# Tuning a nanobody against UPF0102 protein BWY06_02922

The nanobody covers a surface of strands, flanking helices and a loop on its target, the bacterial UPF0102 protein BWY06_02922. All structures and binding effects here are inferred by computation, not observed.

Target sequence: MKRGRLGEELAAGHLMRAGWTLCARNWRAGRAGEIDIIAWDGDILVFVEVKTASTTRYGHPVTWVDARKQAQLAKLAELFVAQEDPVFSAMRFDVITIDAEKKPPAITHLVDAFRPDAAGRAG

Starting nanobody: QVQLQESGGGLVMTGGSLRLSCAVSGRTFNLAAVAWFRQAPGKEREFVSGMLWDSGTTYSADSVKDRFTISRDKTKNTVYLQMNSLKPEDTAVYYCAAPKTYHPRKPFEPGRFDYWGQGTQVTVSS

The two are predicted to dock like this:
């Protein structure tokens, strides 16, 4: 069973309530990994990382995605575009954090959370 | 992956009703949409009605939108097509189909669908 299945369902519901259309869930590129949610915000193709917040009471949940994860998601997005040939006006990477210990669960949605291609640009 | 099996076809008189079922099995938690298509002899396969799996939003071809209703039972992983006020021109093999990904600008083109059932015959007689 995939961890965070409830969190992904809550994130999907959040996006649908915002008027987004889901493109795919748990989209895999073999052993390269998977993208939790791919969705359409109008003509914008959005790749969404879903995090279930840890309940460290003295820290705060962070929607931060480290550089390694950003690079992985960027590669997966490139593979998705190559494989599916979608039609979009722009691409974006979002993060949704779910605090499932709250009732109701608290949802934080960071739009345009990172721009993952900076390392390759200097290259 | 995803497997689809239609049932419920048959012979019905003009004005009658039929309910088609599409049983979906396999990796259904990734299911983005399900749609019904039909193909009459000598004709191209055409879109009938479709549904986004998670939201339940439905779409129907203009020719059937007042007579056919798509619905689902998530607990049985089954999609239904209720066909009312049937006409001889509704005679066709009916297919259910599902895509790997959903693309709103080309949502119900047959080429965007990756999984197909084997079809069920609907015949509407005078």
């Amino acid at each position: 069973m995939k961890r965070g299945r409830l969190g992904e369902e809550l994130a999907a519901g959040h996006l649908m309530r915002a008027g987004w259309t889901l493109c795919a869930r748990n989209w895999r590129a073999g052993r390269a990994g998977e993208i939790d949610i791919i969705a359409w915000d109008g003509d914008i193709l959005v790749f969404v990382e879903v995090k279930t917040a840890s309940t460290t009471r003295y820290g705060h949940p962070v929607t931060w995605v480290d550089a390694r994860k950003q690079a992985q998601l960027a590669k997966l997005a490139e593979l998705f575009v190559a494989q599916e040939d979608p039609v979009f006006s722009a691409m974006r990477f979002d993060v949704i954090t779910i605090d499932a210990e709250k009732k109701p669960p608290a949802i934080t949605h960071l739009v345009d959370a990172f721009r993952p291609d900076a390392a390759g640009r200097a290259g | 992956q995803v497997q689809l099996q239609e049932s419920g076809g048959g012979l019905v008189m003009t004005g009658g009703s039929l309910r088609l079922s599409c049983a979906v099995s396999g990796r259904t938690f990734n299911l983005a949409a399900v749609a019904w298509f039909r193909q009459a002899p000598g004709k191209e396969r055409e879109f009938v009605s479709g549904m986004l799996w998670d939201s339940g939003t439905t779409y129907s071809a203009d020719s059937v939108k007042d007579r056919f209703t798509i619905s689902r039972d998530k607990t049985k992983n089954t999609v239904y097509l209720q066909m009312n006020s049937l006409k001889p021109e509704d005679t066709a093999v009916y297919y259910c189909a599902a895509p790997k990904t959903y693309h709103p600008r080309k949502p119900f083109e047959p080429g965007r669908f990756d999984y197909w059932g084997q079809g069920t015959q609907v015949t509407v007689s005078s």

Numbering runs sequentially along each chain, without an antibody scheme. Every mutation is in the binder. Each step modifies the reference, the best design so far, and is compared with it.

## Step 1: S55F

Is S55F predicted to leave binding unchanged?

Prediction: No, binding goes down. The binder's Ser55, in CDR2, only grazes the target's Met16. Phenylalanine might seem a good partner for methionine, but the variant has no reliable pose, perhaps because the ring lacks room. The starting design remains the reference.

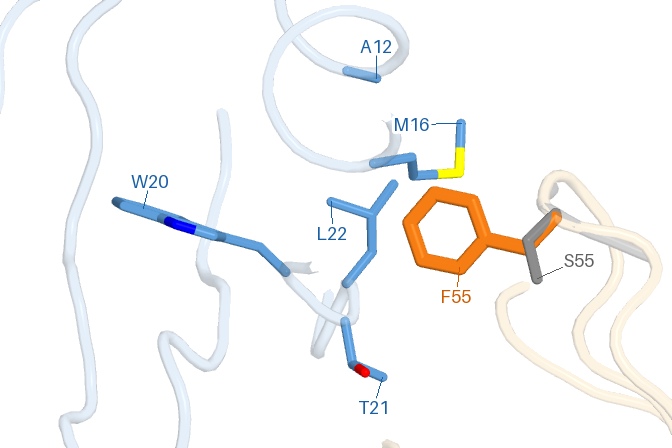
S55F laid onto the earlier pose near the target's Met16 and Leu22, with the old side chain gray, the new one orange and target residues blue. Dashes in these pictures mark polar contacts in a single prediction; the discussion ignores those that don't recur across predictions.

## Step 2: K100R

Would the K100R variant be expected to bind better or worse than the reference?

Prediction: Better. In CDR3, Lys100 brushes only the target's Cys23, whereas arginine also lightly reaches Ala24, Trp27 and Gln83. The binder's Thr101 gains packing against the target's Ala24. Arginine keeps the positive charge, and its broad, flat tip may suit this partly aromatic, partly polar patch. K100R is carried forward.

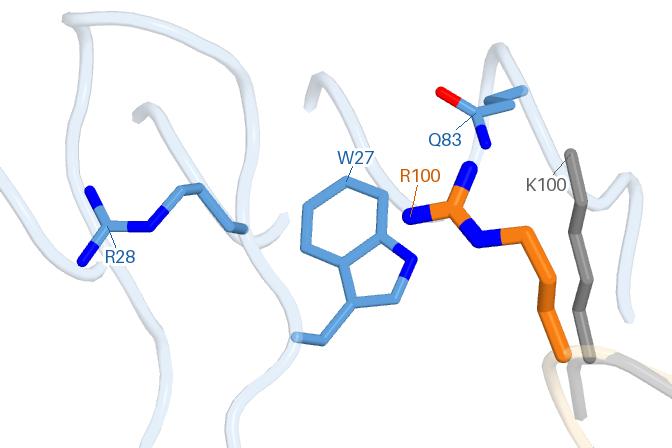
K100R beside the target's Trp27, Arg28 and Gln83.

## Step 3: R100G

Does R100G make the modelled binder stickier to the target?

Prediction: No, far less sticky. Glycine removes the side chain that skims the target's Cys23, Ala24, Trp27 and Gln83, and no dependable pose emerges. Those light contacts may matter together, and glycine may also loosen CDR3. Arg100 stays.

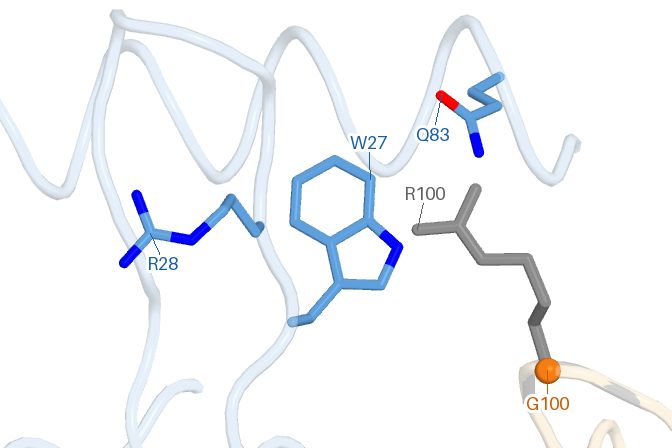
R100G with the target's Trp27, Arg28 and Gln83.

## Step 4: Y102A and R105M

Are Y102A and R105M together predicted to leave binding unchanged?

Prediction: No, binding falls sharply. In CDR3, Tyr102 rests on the target's Thr21, pairs backbone to backbone with Cys23 and makes a backbone hydrogen bond to Trp40. The binder's Arg105 lies against the target's Val87 and forms a salt bridge with Asp43.

The variant loses both a ring and a charge, and its placement is uncertain. Either loss could be responsible, and neither mutation is kept.

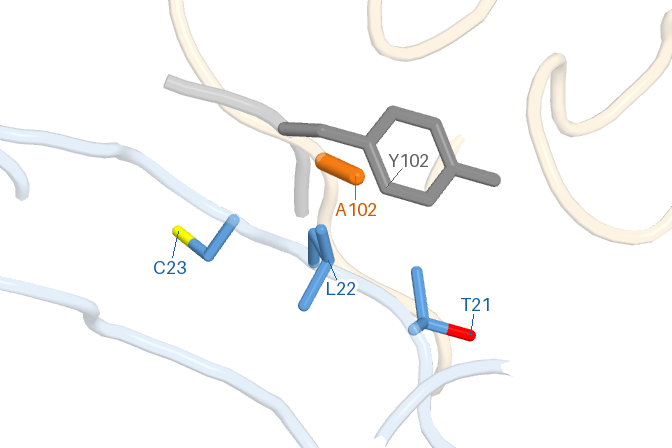
Y102A near the target's Thr21, Leu22 and Cys23.

## Step 5: R100A and Y102F

Would the variant with R100A and Y102F be expected to bind better or worse than the reference?

Prediction: Worse, with no convincing pose. Alanine gives up Arg100's reach toward the target's Trp27 and Gln83. Phenylalanine retains the ring that lies on the target's Thr21 but lacks the hydroxyl. The two effects cannot be separated, and the reference stands.

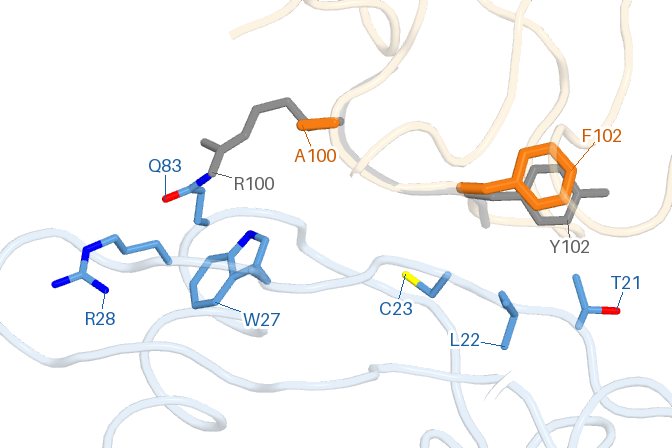
R100A and Y102F with the target's Thr21, Cys23, Trp27 and Gln83.

## Step 6: T101L

Does T101L make the modelled binder stickier?

Prediction: No, much less sticky. Thr101, in CDR3, nestles against the target's Cys23, Ala24, Phe80 and Glu84, and hydrogen-bonds to Glu84. Leucine is bulkier and has no hydroxyl, and the variant finds no settled position. The site probably needs a small polar group more than extra hydrophobic surface. Thr101 is retained.

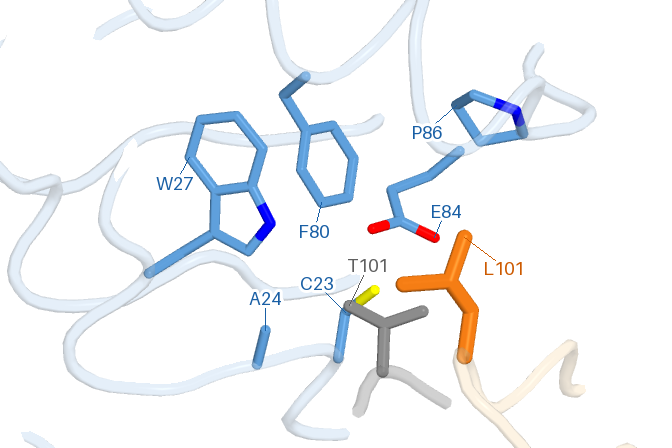
T101L among the target's Cys23, Ala24, Phe80 and Glu84.

## Step 7: S55D and T101F

Is binding predicted to stay the same with S55D and T101F?

Prediction: No, it drops steeply, leaving no reliable pose. Aspartate puts a charge where Ser55 grazes the target's nonpolar Met16. Phenylalanine, like leucine, adds bulk at binder position 101 and cannot replace the hydrogen bond to the target's Glu84. That fits step 6, although S55D may contribute too. Both are dropped.

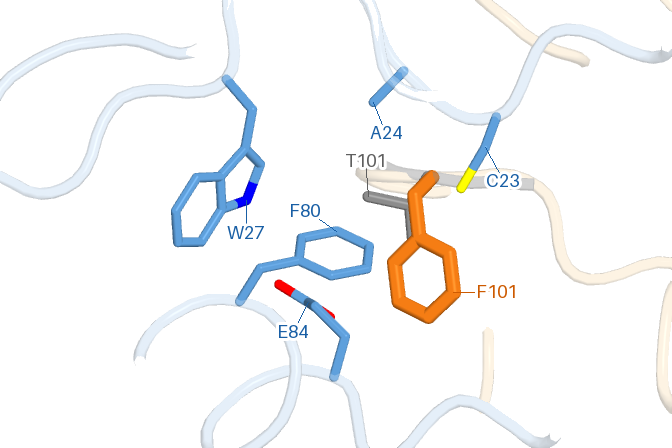
T101F among the target's Cys23, Ala24, Phe80 and Glu84.

## Step 8: D54N and S55G

Would D54N with S55G be expected to bind better or worse than the reference?

Prediction: Worse. In CDR2, Asp54 sits against the target's Met16 and Leu22 and forms a salt bridge with Arg25, though it also lies near the like-charged Glu9. Asparagine would remove the repulsion and the salt bridge alike, while glycine removes Ser55's slight touch on the target's Met16.

The variant's pose is uncertain. Either the lost charge or a looser loop could explain the decline, and the reference is unchanged.

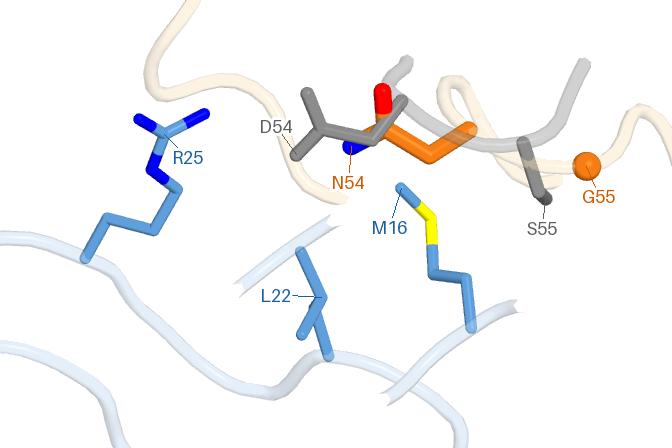
D54N and S55G beside the target's Met16, Leu22 and Arg25.

## Step 9: N30S and K106D

Do N30S and K106D make the modelled binder stickier?

Prediction: Yes, much stickier. In CDR1, Asn30 only brushes the target's Arg25 and Asn26, while the smaller serine settles against Arg25. In CDR3, Lys106 makes a salt bridge and a hydrogen bond to the backbone of the target's Asp85, whereas Asp106 has no lasting target contact.

The binder's Arg112 now bonds to that backbone instead, and Thr101 loses its packing on the target's Ala24. The loops may be seating more favorably despite the lost salt bridge, but neither mutation can be credited alone. Both are carried forward.

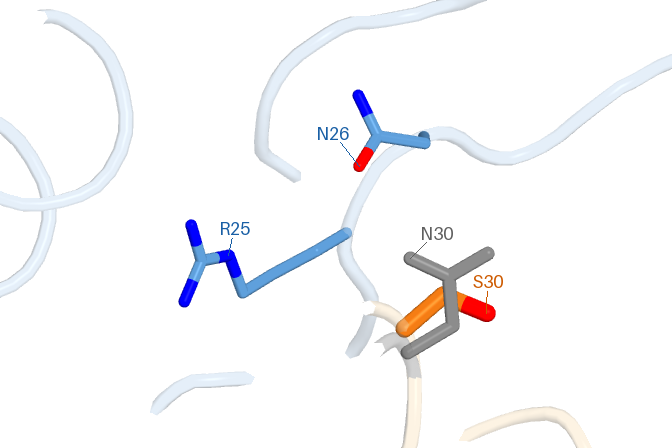
N30S next to the target's Arg25 and Asn26.

## Step 10: S55F

On this new reference, is S55F predicted to leave binding unchanged?

Prediction: No, binding goes far down. Ser55 still just touches the target's Met16, and phenylalanine again yields no trustworthy pose. Declines in two backgrounds suggest that a large ring fits poorly here. Ser55 stays.

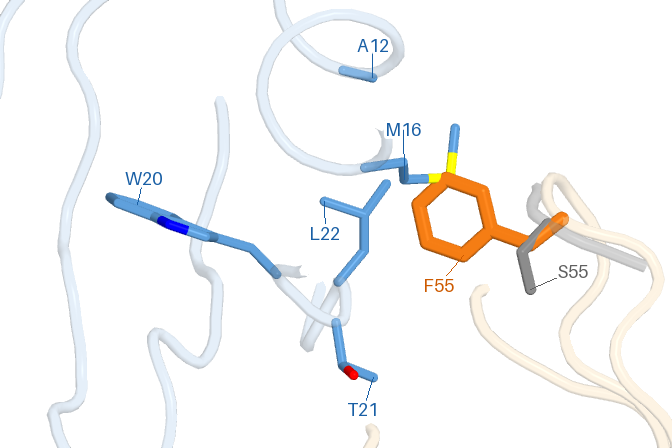
S55F laid onto the earlier pose near the target's Ala12, Met16 and Leu22.

## Step 11: R100K and P104G

Would the variant with R100K and P104G be expected to bind better or worse than the reference?

Prediction: Far worse, with no clear placement. Arg100 now skims the target's Cys23, Ala24, Gln83 and Glu84, and lysine reverses the favorable mutation of step 2. Pro104, in CDR3, leans on the target's Trp40, and glycine sacrifices both that ring contact and proline's rigidity. Both changes may contribute, and neither is kept.

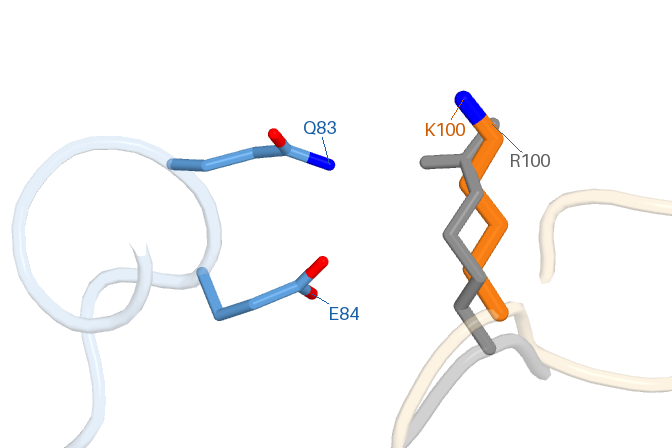
R100K laid onto the earlier pose beside the target's Gln83 and Glu84.

## Step 12: Y102E

Does Y102E make the modelled binder stickier?

Prediction: No, far less sticky. Tyr102 lies against the target's Thr21 and Cys23, with backbone hydrogen bonds to Cys23 and Trp40. Glutamate could in principle make the same backbone bonds, yet no dependable pose is found. This suggests that tyrosine's side chain helps seat the backbone, or that a negative charge is unwelcome. Tyr102 remains.

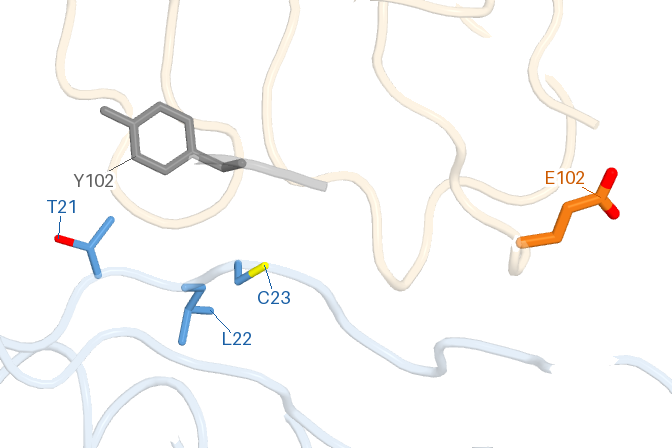
Y102E laid onto the earlier pose near the target's Thr21, Leu22 and Cys23.

## Step 13: D54N and R100E

Are D54N and R100E predicted to leave binding unchanged?

Prediction: No, binding goes down heavily, and the pose is unresolved. Asparagine again forfeits Asp54's salt bridge with the target's Arg25. Glutamate reverses the charge at binder position 100, near the target's acidic Glu84, where repulsion is plausible. Their separate effects are unknown, and both are discarded.

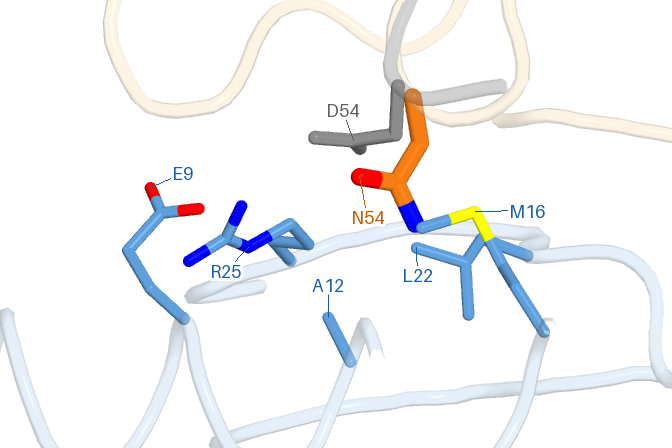
D54N laid onto the earlier pose near the target's Glu9, Met16, Leu22 and Arg25.

## Step 14: L31I

Would the L31I variant be expected to bind better or worse than the reference?

Prediction: Better. Neither leucine nor isoleucine at this CDR1 position touches the target consistently, so contacts do not explain the gain. Isoleucine branches closer to the backbone and might subtly shape the loop. L31I is carried forward.

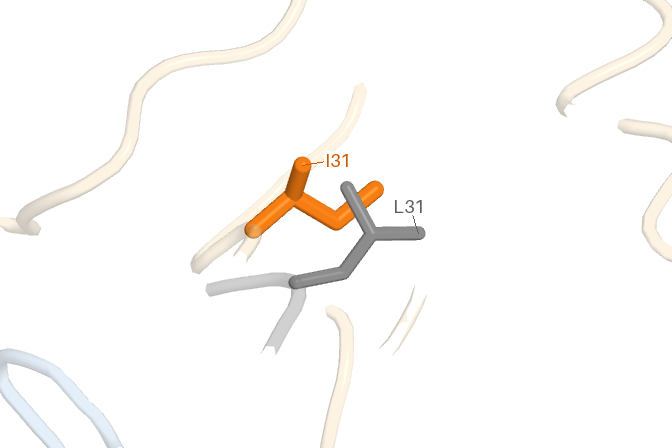
L31I, with no target residue close enough to be drawn.

## Step 15: P104I

Does P104I make the modelled binder stickier?

Prediction: No, much less sticky. Pro104 rests on the target's Trp40. Isoleucine is also nonpolar, but the variant has no reliable pose. Proline's compact ring and constrained backbone probably matter more than hydrophobicity alone, so Pro104 stays.

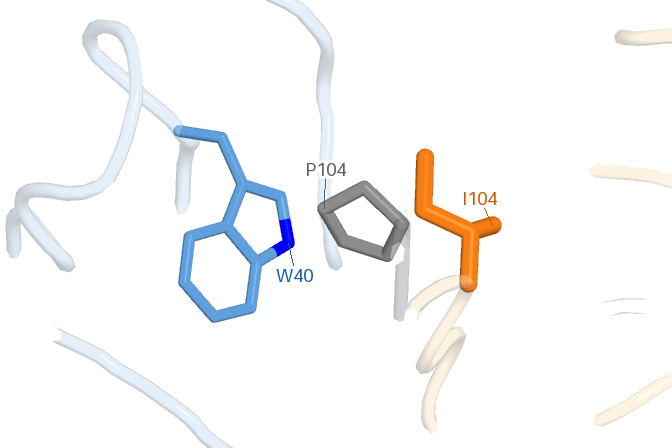
P104I laid onto the earlier pose beside the target's Trp40.

## Step 16: H103Y

Is H103Y predicted to leave binding unchanged?

Prediction: No, binding goes down a long way. His103, in CDR3, lies against the target's Glu84 and Pro86. Tyrosine keeps the Pro86 contact, reaches Trp40 and hydrogen-bonds to Glu84, but the binder's Arg112 loses its bond to the backbone of the target's Asp85. The larger ring may shift the loop, though the contacts do not fully explain so large a drop. His103 is retained.

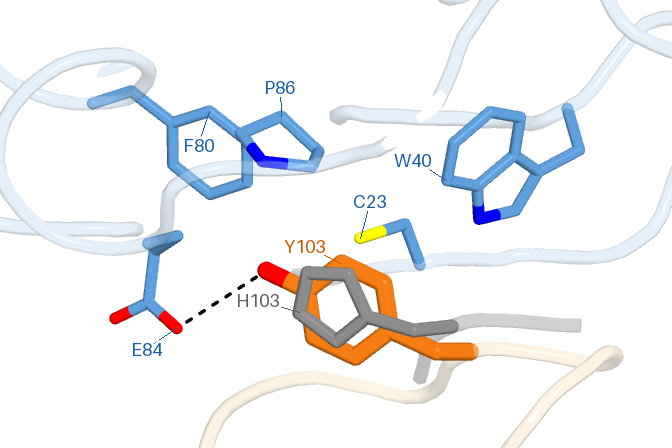
H103Y among the target's Trp40, Phe80, Glu84 and Pro86.

## The resulting design

The best design is the reference from step 14, carrying N30S, L31I, K100R and K106D. It is predicted to bind far better than the starting nanobody, with a confidently modelled interface.

Final sequence: QVQLQESGGGLVMTGGSLRLSCAVSGRTFSIAAVAWFRQAPGKEREFVSGMLWDSGTTYSADSVKDRFTISRDKTKNTVYLQMNSLKPEDTAVYYCAAPRTYHPRDPFEPGRFDYWGQGTQVTVSS

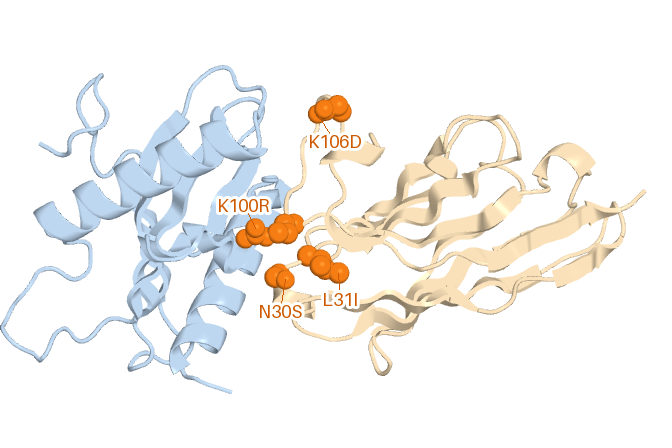
The whole final complex, with the target pale blue, the binder pale orange and side chains that differ from the start shown as orange spheres.

## What this target wants from a binder

The predictions favor an interface carried mainly by CDR3. Binder position 100 prefers arginine, which in the final model lies on the target's Trp27 and hydrogen-bonds to the backbone of Arg28. Position 101 suits a small hydroxyl-bearing threonine against the target's Cys23, Phe80 and Glu84. Tyr102 supplies a ring on the target's Thr21 and backbone pairing with Cys23.

Further along, the predictions favor the modestly sized His103 against the target's Glu84 and Pro86, and the rigid Pro104 on the target's Trp40. The binder's Arg105 covers the target's Val87, while Arg112 bonds to the backbone of the target's Glu84 and Asp85.

Outside CDR3, Phe29 rests on the target's Arg5 and Asn26, and the acidic Asp54 pairs with the target's Arg25, although neither is tested alone. Ile31 is favored, as are Ser30 and Asp106 as a pair.

The predictions argue against large rings at binder positions 55 and 103, hydrophobic bulk at 101, glycine at 100, glutamate at 102 and isoleucine in place of Pro104. Added contacts alone do not guarantee better predicted binding.